Scientist: This site mixes exposed aromatic rings with charged and polar groups, so a binder must cover greasy surface without stranding a charge. The target is a HEPN AbiU2-like domain-containing protein from Gammaproteobacteria.

Its sequence: MAKHMLSGSNQKRYFARFYLEAIENMEHDESVINRKALLAAHRESCLFHLVGAYRCFIWEVANTYDEPYDGSTSLGEFLQQASDRGKSISELQRVYQLESNQGSWLNDMIRVWQQINQVNPQANSTPKEAVNLNAIEVRVMTDIDEFAQLHDWYNNLSNMIDEIRQLLSEW

The starting 66-residue minibinder: RRRRRDDDDDLYFFLRALYFFFYEVYYFIRNVIDDDDGDNDDEVASFLPYARRMFARFIEAFFRSS

Structure prediction before any mutation:
Amino acid sequence: MAKHMLSGSNQKRYFARFYLEAIENMEHDESVINRKALLAAHRESCLFHLVGAYRCFIWEVANTYDEPYDGSTSLGEFLQQASDRGKSISELQRVYQLESNQGSWLNDMIRVWQQINQVNPQANSTPKEAVNLNAIEVRVMTDIDEFAQLHDWYNNLSNMIDEIRQLLSEW
Amino acid sequence: RRRRRDDDDDLYFFLRALYFFFYEVYYFIRNVIDDDDGDNDDEVASFLPYARRMFARFIEAFFRSS
């Protein structure tokens, strides 16, 4: 029973690239009146799609091994379950070690995204509370002000995906 | 036209961002409709809060702090 992501990791990387380029074009244009708010929105959208591309790529590799990954469990739990079934997914074990490494680009990217998602555990709560939490999110993303950081995450993610895809194609 | 450039740039970047955001929403909805398994709760659970936050940001930006 194969589980399919709604779109491929390449499509999500394309969405992330769009926002990255928009940030680059807008970041130094002092004529943009709502620049800070628009930049914060673009940064969150870029990050959302980078994380989505990463998760979709995990699913892609799992499918190559005929081990369905439904996204409901952590990567560590999934790898343990696959190992219990006799499958060693070495490429994802490498990815998991990187994600778990507290100094890595991947650990940082996931942590920043988790901080944004922890704004309201009841995401369906009233608009008043959502508006206040959105203002906090905007300040956090603006203070990060890291086109270079997002660009670095995009490049590292792209390189990791391309490297692993090449390894898988050799088989 | 030059003395109105700041308003034109603000409108340009706002409308471009809004257009692309709705393109993302359209793309997501189309993929949900095309999903044969019908069990995509994890991706829906991720996209809906993100989309709600982005919609709120566009509403706030459109009305400009008022």

Colleague: The structures are modelled and every binding effect is predicted, not measured.

Scientist: The first step mutates the binder with D10S and S46E. Asp10 rests against target Ile33, and Ser46 grazes target Phe48 and Arg55. How does the variant stack up against the start?

Colleague: It is predicted to be ahead, so both carry forward. Ser10 keeps its contact, and Glu46 forms a salt bridge with target Arg55, a plausible contributor.

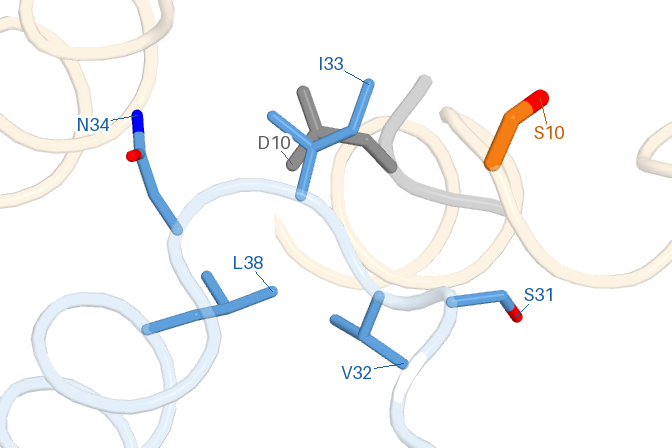
D10S near target Ile33, with the old side chain gray, the new orange and target residues blue. Dashes in these pictures mark polar contacts in a single prediction; the text goes by what most predictions agree on, which may be fewer bonds.

Scientist: Met54 touches target Ala41 and Glu44; Phe58 touches target Leu38 and Ala41. With M54Q and F58Y, would the binder hold more firmly?

Colleague: More firmly, by prediction, and both stay. Tyr58 keeps that packing, while Gln54 hydrogen-bonds to the target's Ser45 and Ala41 backbone, suggesting that an amide suits this spot.

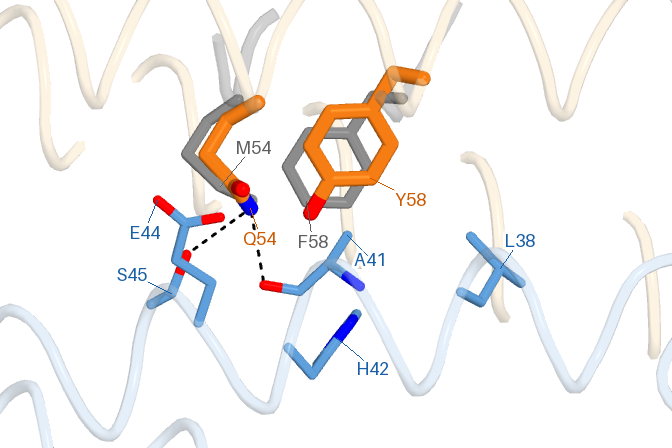
M54Q and F58Y beside target Leu38, Ala41 and Ser45.

Scientist: Glu24 hydrogen-bonds to target Tyr19 and His49, Phe47 meets target Phe48, and Ala61's backbone bonds to target Asn34. Do E24R, F47I and A61P weaken binding?

Colleague: Yes, predicted binding is far weaker, with no reliable placement. Charge reversal, a lost ring or proline disturbing the second helix could each be responsible.

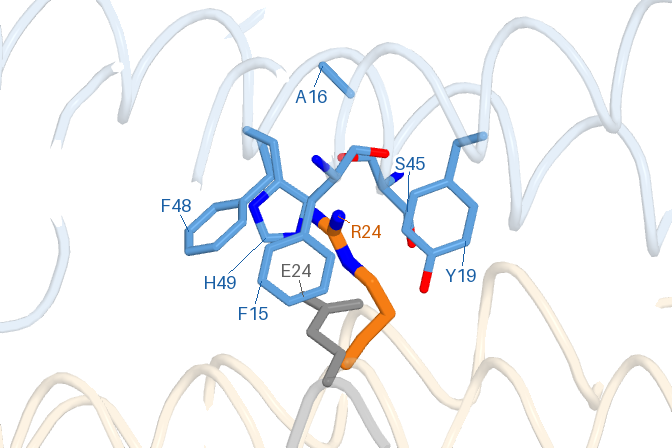
E24R laid onto the earlier pose, near target Tyr19 and His49.

Scientist: Consider Y50I and R64L. Tyr50 hydrogen-bonds to target Ser45 and leans on Phe48; Arg64 brushes target Asn34. Do they raise, lower or preserve binding?

Colleague: They sharply lower predicted binding, and the pose is uncertain. Branched isoleucine may be a poor substitute for a flat ring.

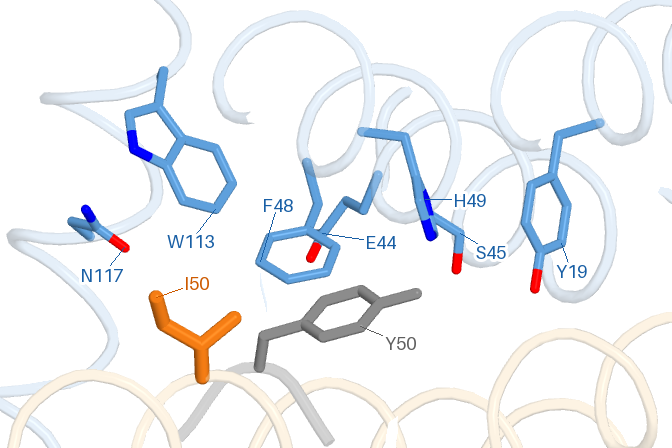
Y50I near target Ser45 and Phe48.

Scientist: Phe20 covers target Phe15, Phe18 and Tyr19, Glu24 bonds to target Tyr19 and His49, and Arg57 pairs with target Glu44 and Glu137. Are F20M, E24D and R57Y predicted to give a better binder?

Colleague: No, a far worse one. The pose shifts, yet Met20 and Asp24 keep their partners, and Tyr57 trades the salt bridges for a hydrogen bond to target Glu44. The contacts don't clearly explain the drop.

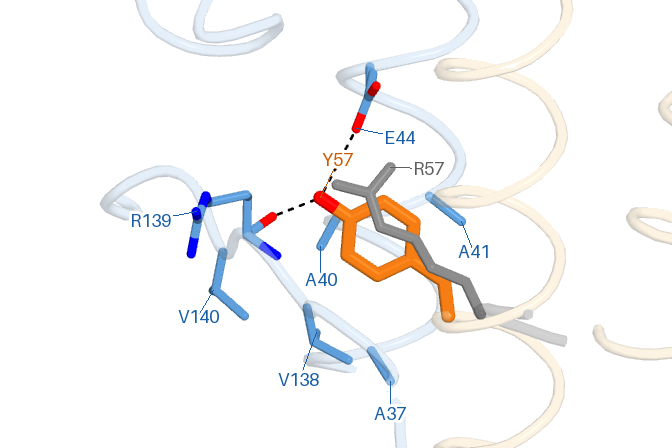
R57Y near target Ala40, Ala41 and Glu44.

Scientist: Phe13 lies against target Met26 and Val32, and Tyr50 against target Ser45 and Phe48. Would F13N with Y50Q outcompete the best design so far?

Colleague: It is expected to lose badly, and no dependable pose emerges. Replacing both rings with amides probably sacrifices hydrophobic packing.

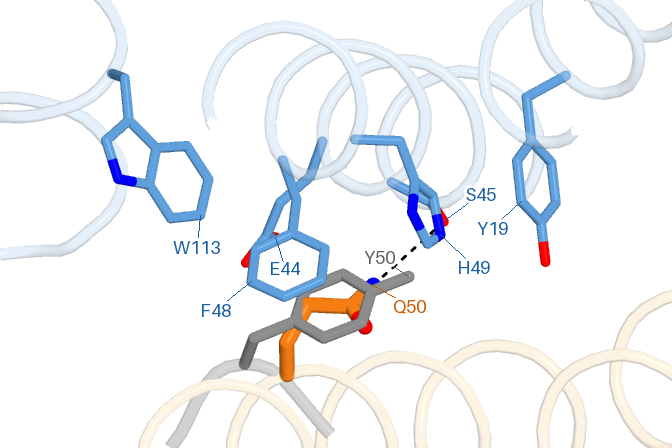
Y50Q beside target Ser45 and Phe48.

Scientist: Loop residue Asp6 touches target Ser31, and Glu24 bonds to target Tyr19 and His49. How does D6H with E24L compare?

Colleague: Far behind in predicted binding. His6 adds contact with target Ile33, but Leu24 hardly reaches target His49. Losing the carboxylate's hydrogen bonds is a likely cost.

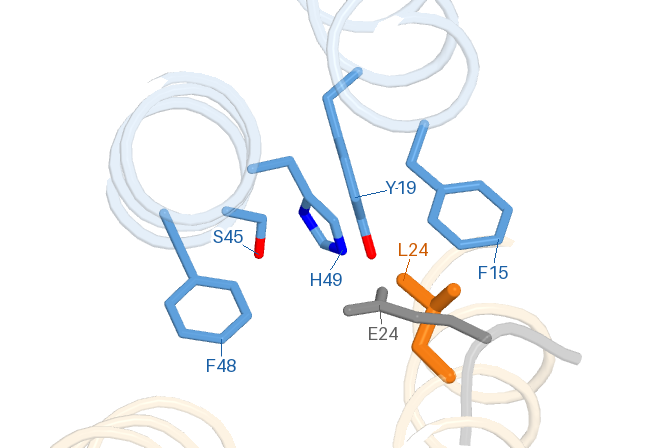
E24L near target Tyr19 and His49.

Scientist: Would E24D and R57E tighten the hold? Glu24 has those same bonds, and Arg57 pairs with target Glu44 and Glu137.

Colleague: No, the modelled hold is much looser, with no trustworthy pose. Glu57 may repel those target acids, though the shorter Asp24 could contribute.

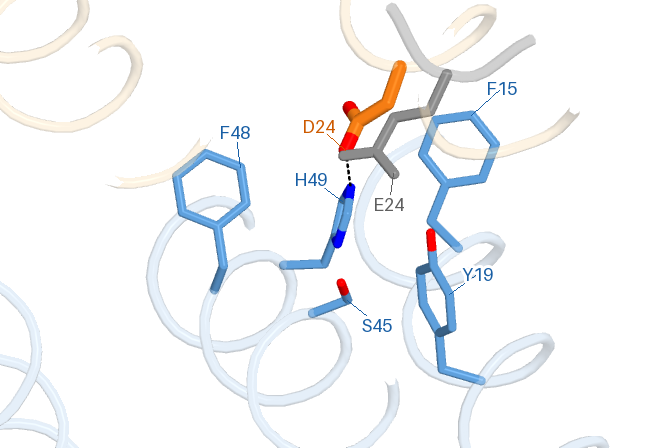
E24D beside target Tyr19 and His49.

Scientist: In the first helix, Arg16 touches target Phe18, and Phe20 covers target Phe15, Phe18 and Tyr19. Do R16P and F20I make a weaker binder?

Colleague: A stronger one is predicted, and both are kept. Pro16 and Ile20 retain those partners as the pose shifts, bringing Asp8 against target Ile33 and breaking Glu24's bond to target Tyr19. The new seating may explain the gain.

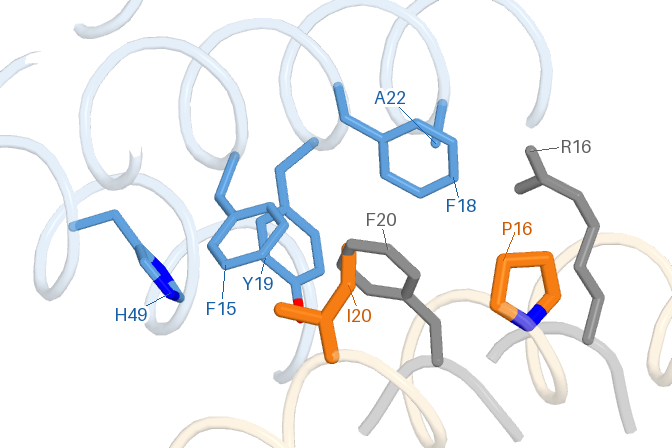
F20I and R16P beside target Phe15, Phe18 and Tyr19.

Scientist: Take Y50W and Q54R. Tyr50 now contacts target Glu44, Ser45, Phe48 and Trp113; Gln54 bonds to target Ala41 and Ser45. Does binding rise, fall or hold?

Colleague: Computed binding falls steeply. Trp50 lies against target Phe48, His49 and Trp113, while Arg54 only skims target Ser45. Both positions lose their hydrogen bonds, perhaps because the larger residues fit poorly.

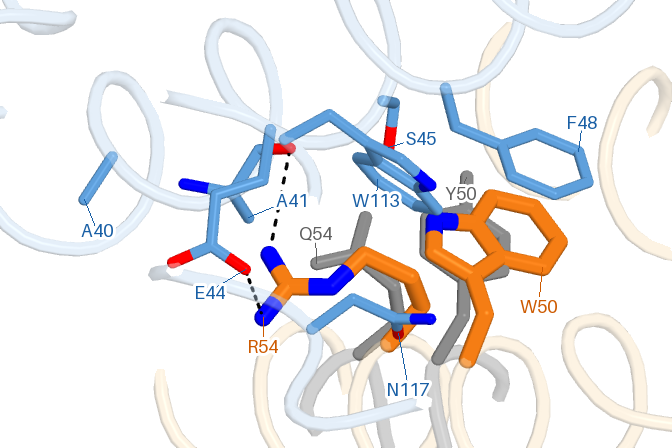
Y50W and Q54R near target Ala41, Ser45, Phe48 and Trp113.

Scientist: Glu24 bonds to target His49, Glu46 to target Arg55 and Trp113, and Arg64 touches target Asn34. Do E24S, E46R and R64Q give a better binder?

Colleague: No, it is predicted far worse, without a settled pose. Arg46 may repel target Arg55, and Ser24 may fall short of target His49.

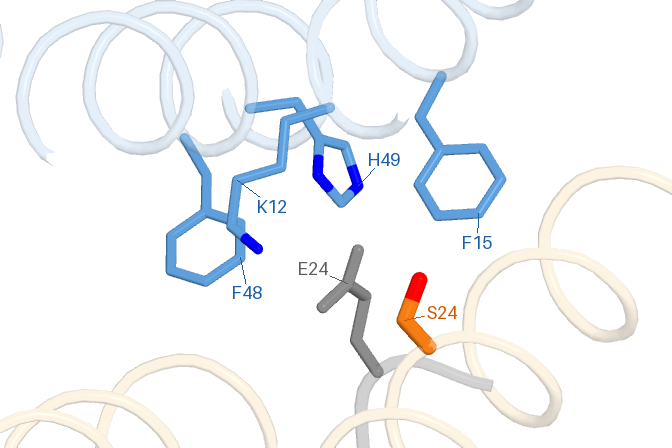
E24S near target Lys12 and His49.

Scientist: Asp9 bonds to target Ser31 beside the like-charged Asp29, Tyr23 touches target Phe15, and Tyr58 touches target Ala41. Would a variant with D9N, Y23V and Y58A win a competition for the target?

Colleague: It is expected to lose heavily. Asn9 bonds to target Asp29 and Ser31, and Val23 keeps its partner, but Ala58 has no stable contact. Losing two rings may outweigh any relief of repulsion.

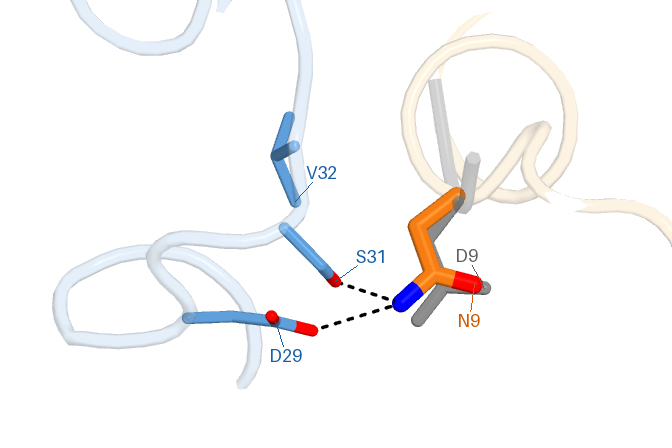
D9N beside target Asp29, Ser31 and Val32.

Scientist: Pro49 has no steady partner, Tyr50 bonds to target Ser45, and Arg57 pairs with target Glu44. Where do P49S, Y50F and R57Y leave the binder?

Colleague: Ahead, by prediction, so all three carry forward. The pose shifts, and Ser49 grazes target Asn117. Phe50 keeps the ring's packing, suggesting the hydroxyl is dispensable, and Tyr57 covers target Ala40 and Ala41 while bonding to Glu44. No one mutation can take the credit.

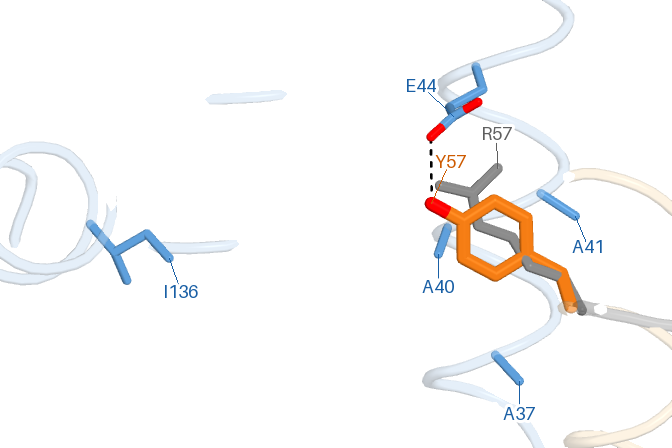
R57Y beside target Ala40, Ala41 and Glu44.

Scientist: In the loops, Asp6 now lacks a steady contact and Ser65 brushes target Asn34. Would D6A and S65I give a firmer hold?

Colleague: The predicted hold is about as firm, so neither is kept. Ala6 only skims target Ser31 and Ile33, and Ile65 has no lasting partner. Both positions seem peripheral.

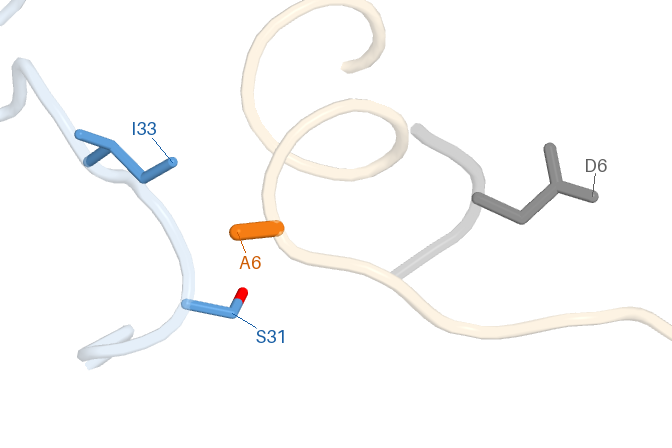
D6A near target Ser31 and Ile33, with the old binder laid onto the new pose.

Scientist: Phe13 nestles among target Ala22, Asn25, Met26, Asp29 and Val32; Glu24 pairs with target Lys12 and bonds to His49. Do F13Y and E24D weaken binding?

Colleague: It is predicted to be equivalent, and neither is adopted. Tyr13 keeps the packing and adds a bond to target Asp29; Asp24 keeps target His49 but loses the salt bridge. The effects may cancel, or both be small.

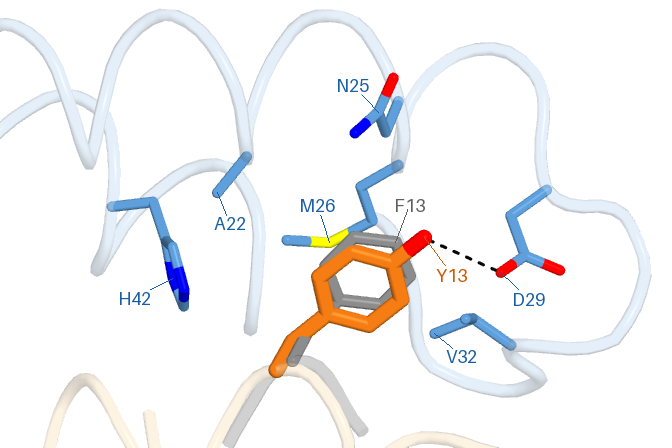
F13Y among target Met26, Asp29 and Val32.

Scientist: Consider E46T, F50V and Y57F. Glu46 bonds to target Arg55 and Trp113, Phe50 meets target Phe48 and Trp113, and Tyr57 bonds to target Glu44. Is binding raised, lowered or preserved?

Colleague: Greatly lowered in the prediction, with no convincing placement. Removing a salt bridge, a ring and a hydroxyl together probably strips too much from the second helix.

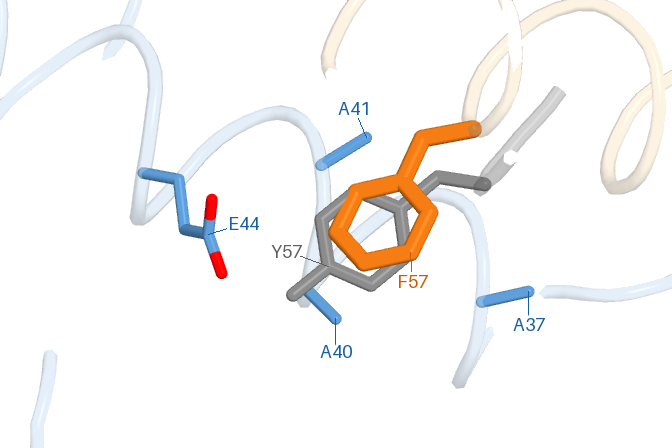
Y57F near target Ala40, Ala41 and Glu44.

Scientist: Asp9 bonds to target Ser31, Phe50 has that same packing, and Arg53 bonds to target Glu44 and Asn117. Are D9I, F50V and R53H predicted to improve binding?

Colleague: No, it is predicted far worse, and the pose is unresolved. Every variant lacking a ring at binder position 50 fares this way, which suggests the ring matters, although other mutations always accompany its loss.

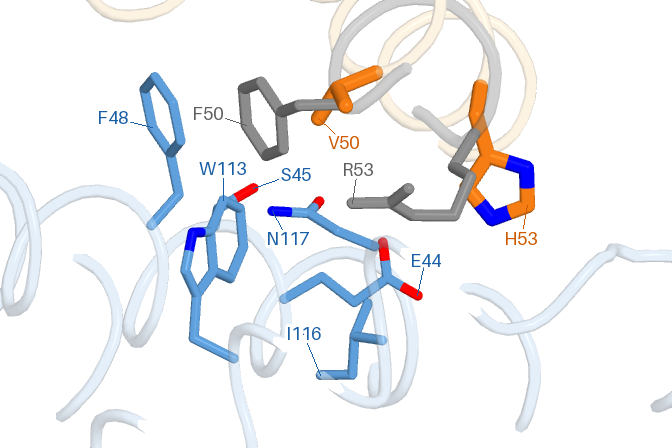
R53H and F50V near target Glu44, Phe48, Trp113 and Asn117.

Scientist: Which design is best overall?

Colleague: The one carrying D10S, R16P, F20I, S46E, P49S, Y50F, M54Q, R57Y and F58Y. It is predicted to bind far better than the start, with a confidently modelled interface.

Its sequence: RRRRRDDDDSLYFFLPALYIFFYEVYYFIRNVIDDDDGDNDDEVAEFLSFARRQFAYYIEAFFRSS

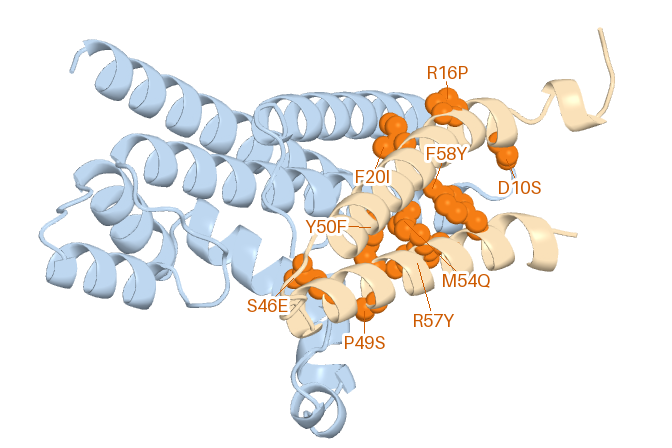
The final complex, with the target pale blue, the binder pale orange and side chains that differ from the start as orange spheres.

Scientist: So what does this target want from a binder?

Colleague: Since the mutations come in groups, each preference is an inference. On the first helix, the predictions favor a ring at 13 against target Met26 and Val32, compact nonpolar Pro16 and Ile20 around target Phe18, and an acid at 24 for target His49.

On the second, they favor glutamate at 46 for target Arg55, phenylalanine or tyrosine at 50 against target Phe48 and Trp113, and glutamine at 54 for target Ser45. Binder Arg53 and Tyr57 engage target Glu44, and a ring at 58 covers target Leu38 and Ala41.

They disfavor combinations that remove the ring at 13, 50 or 58, drop the acid at 24, enlarge 50 and 54 together, or set like charges against target Arg55 or Glu44.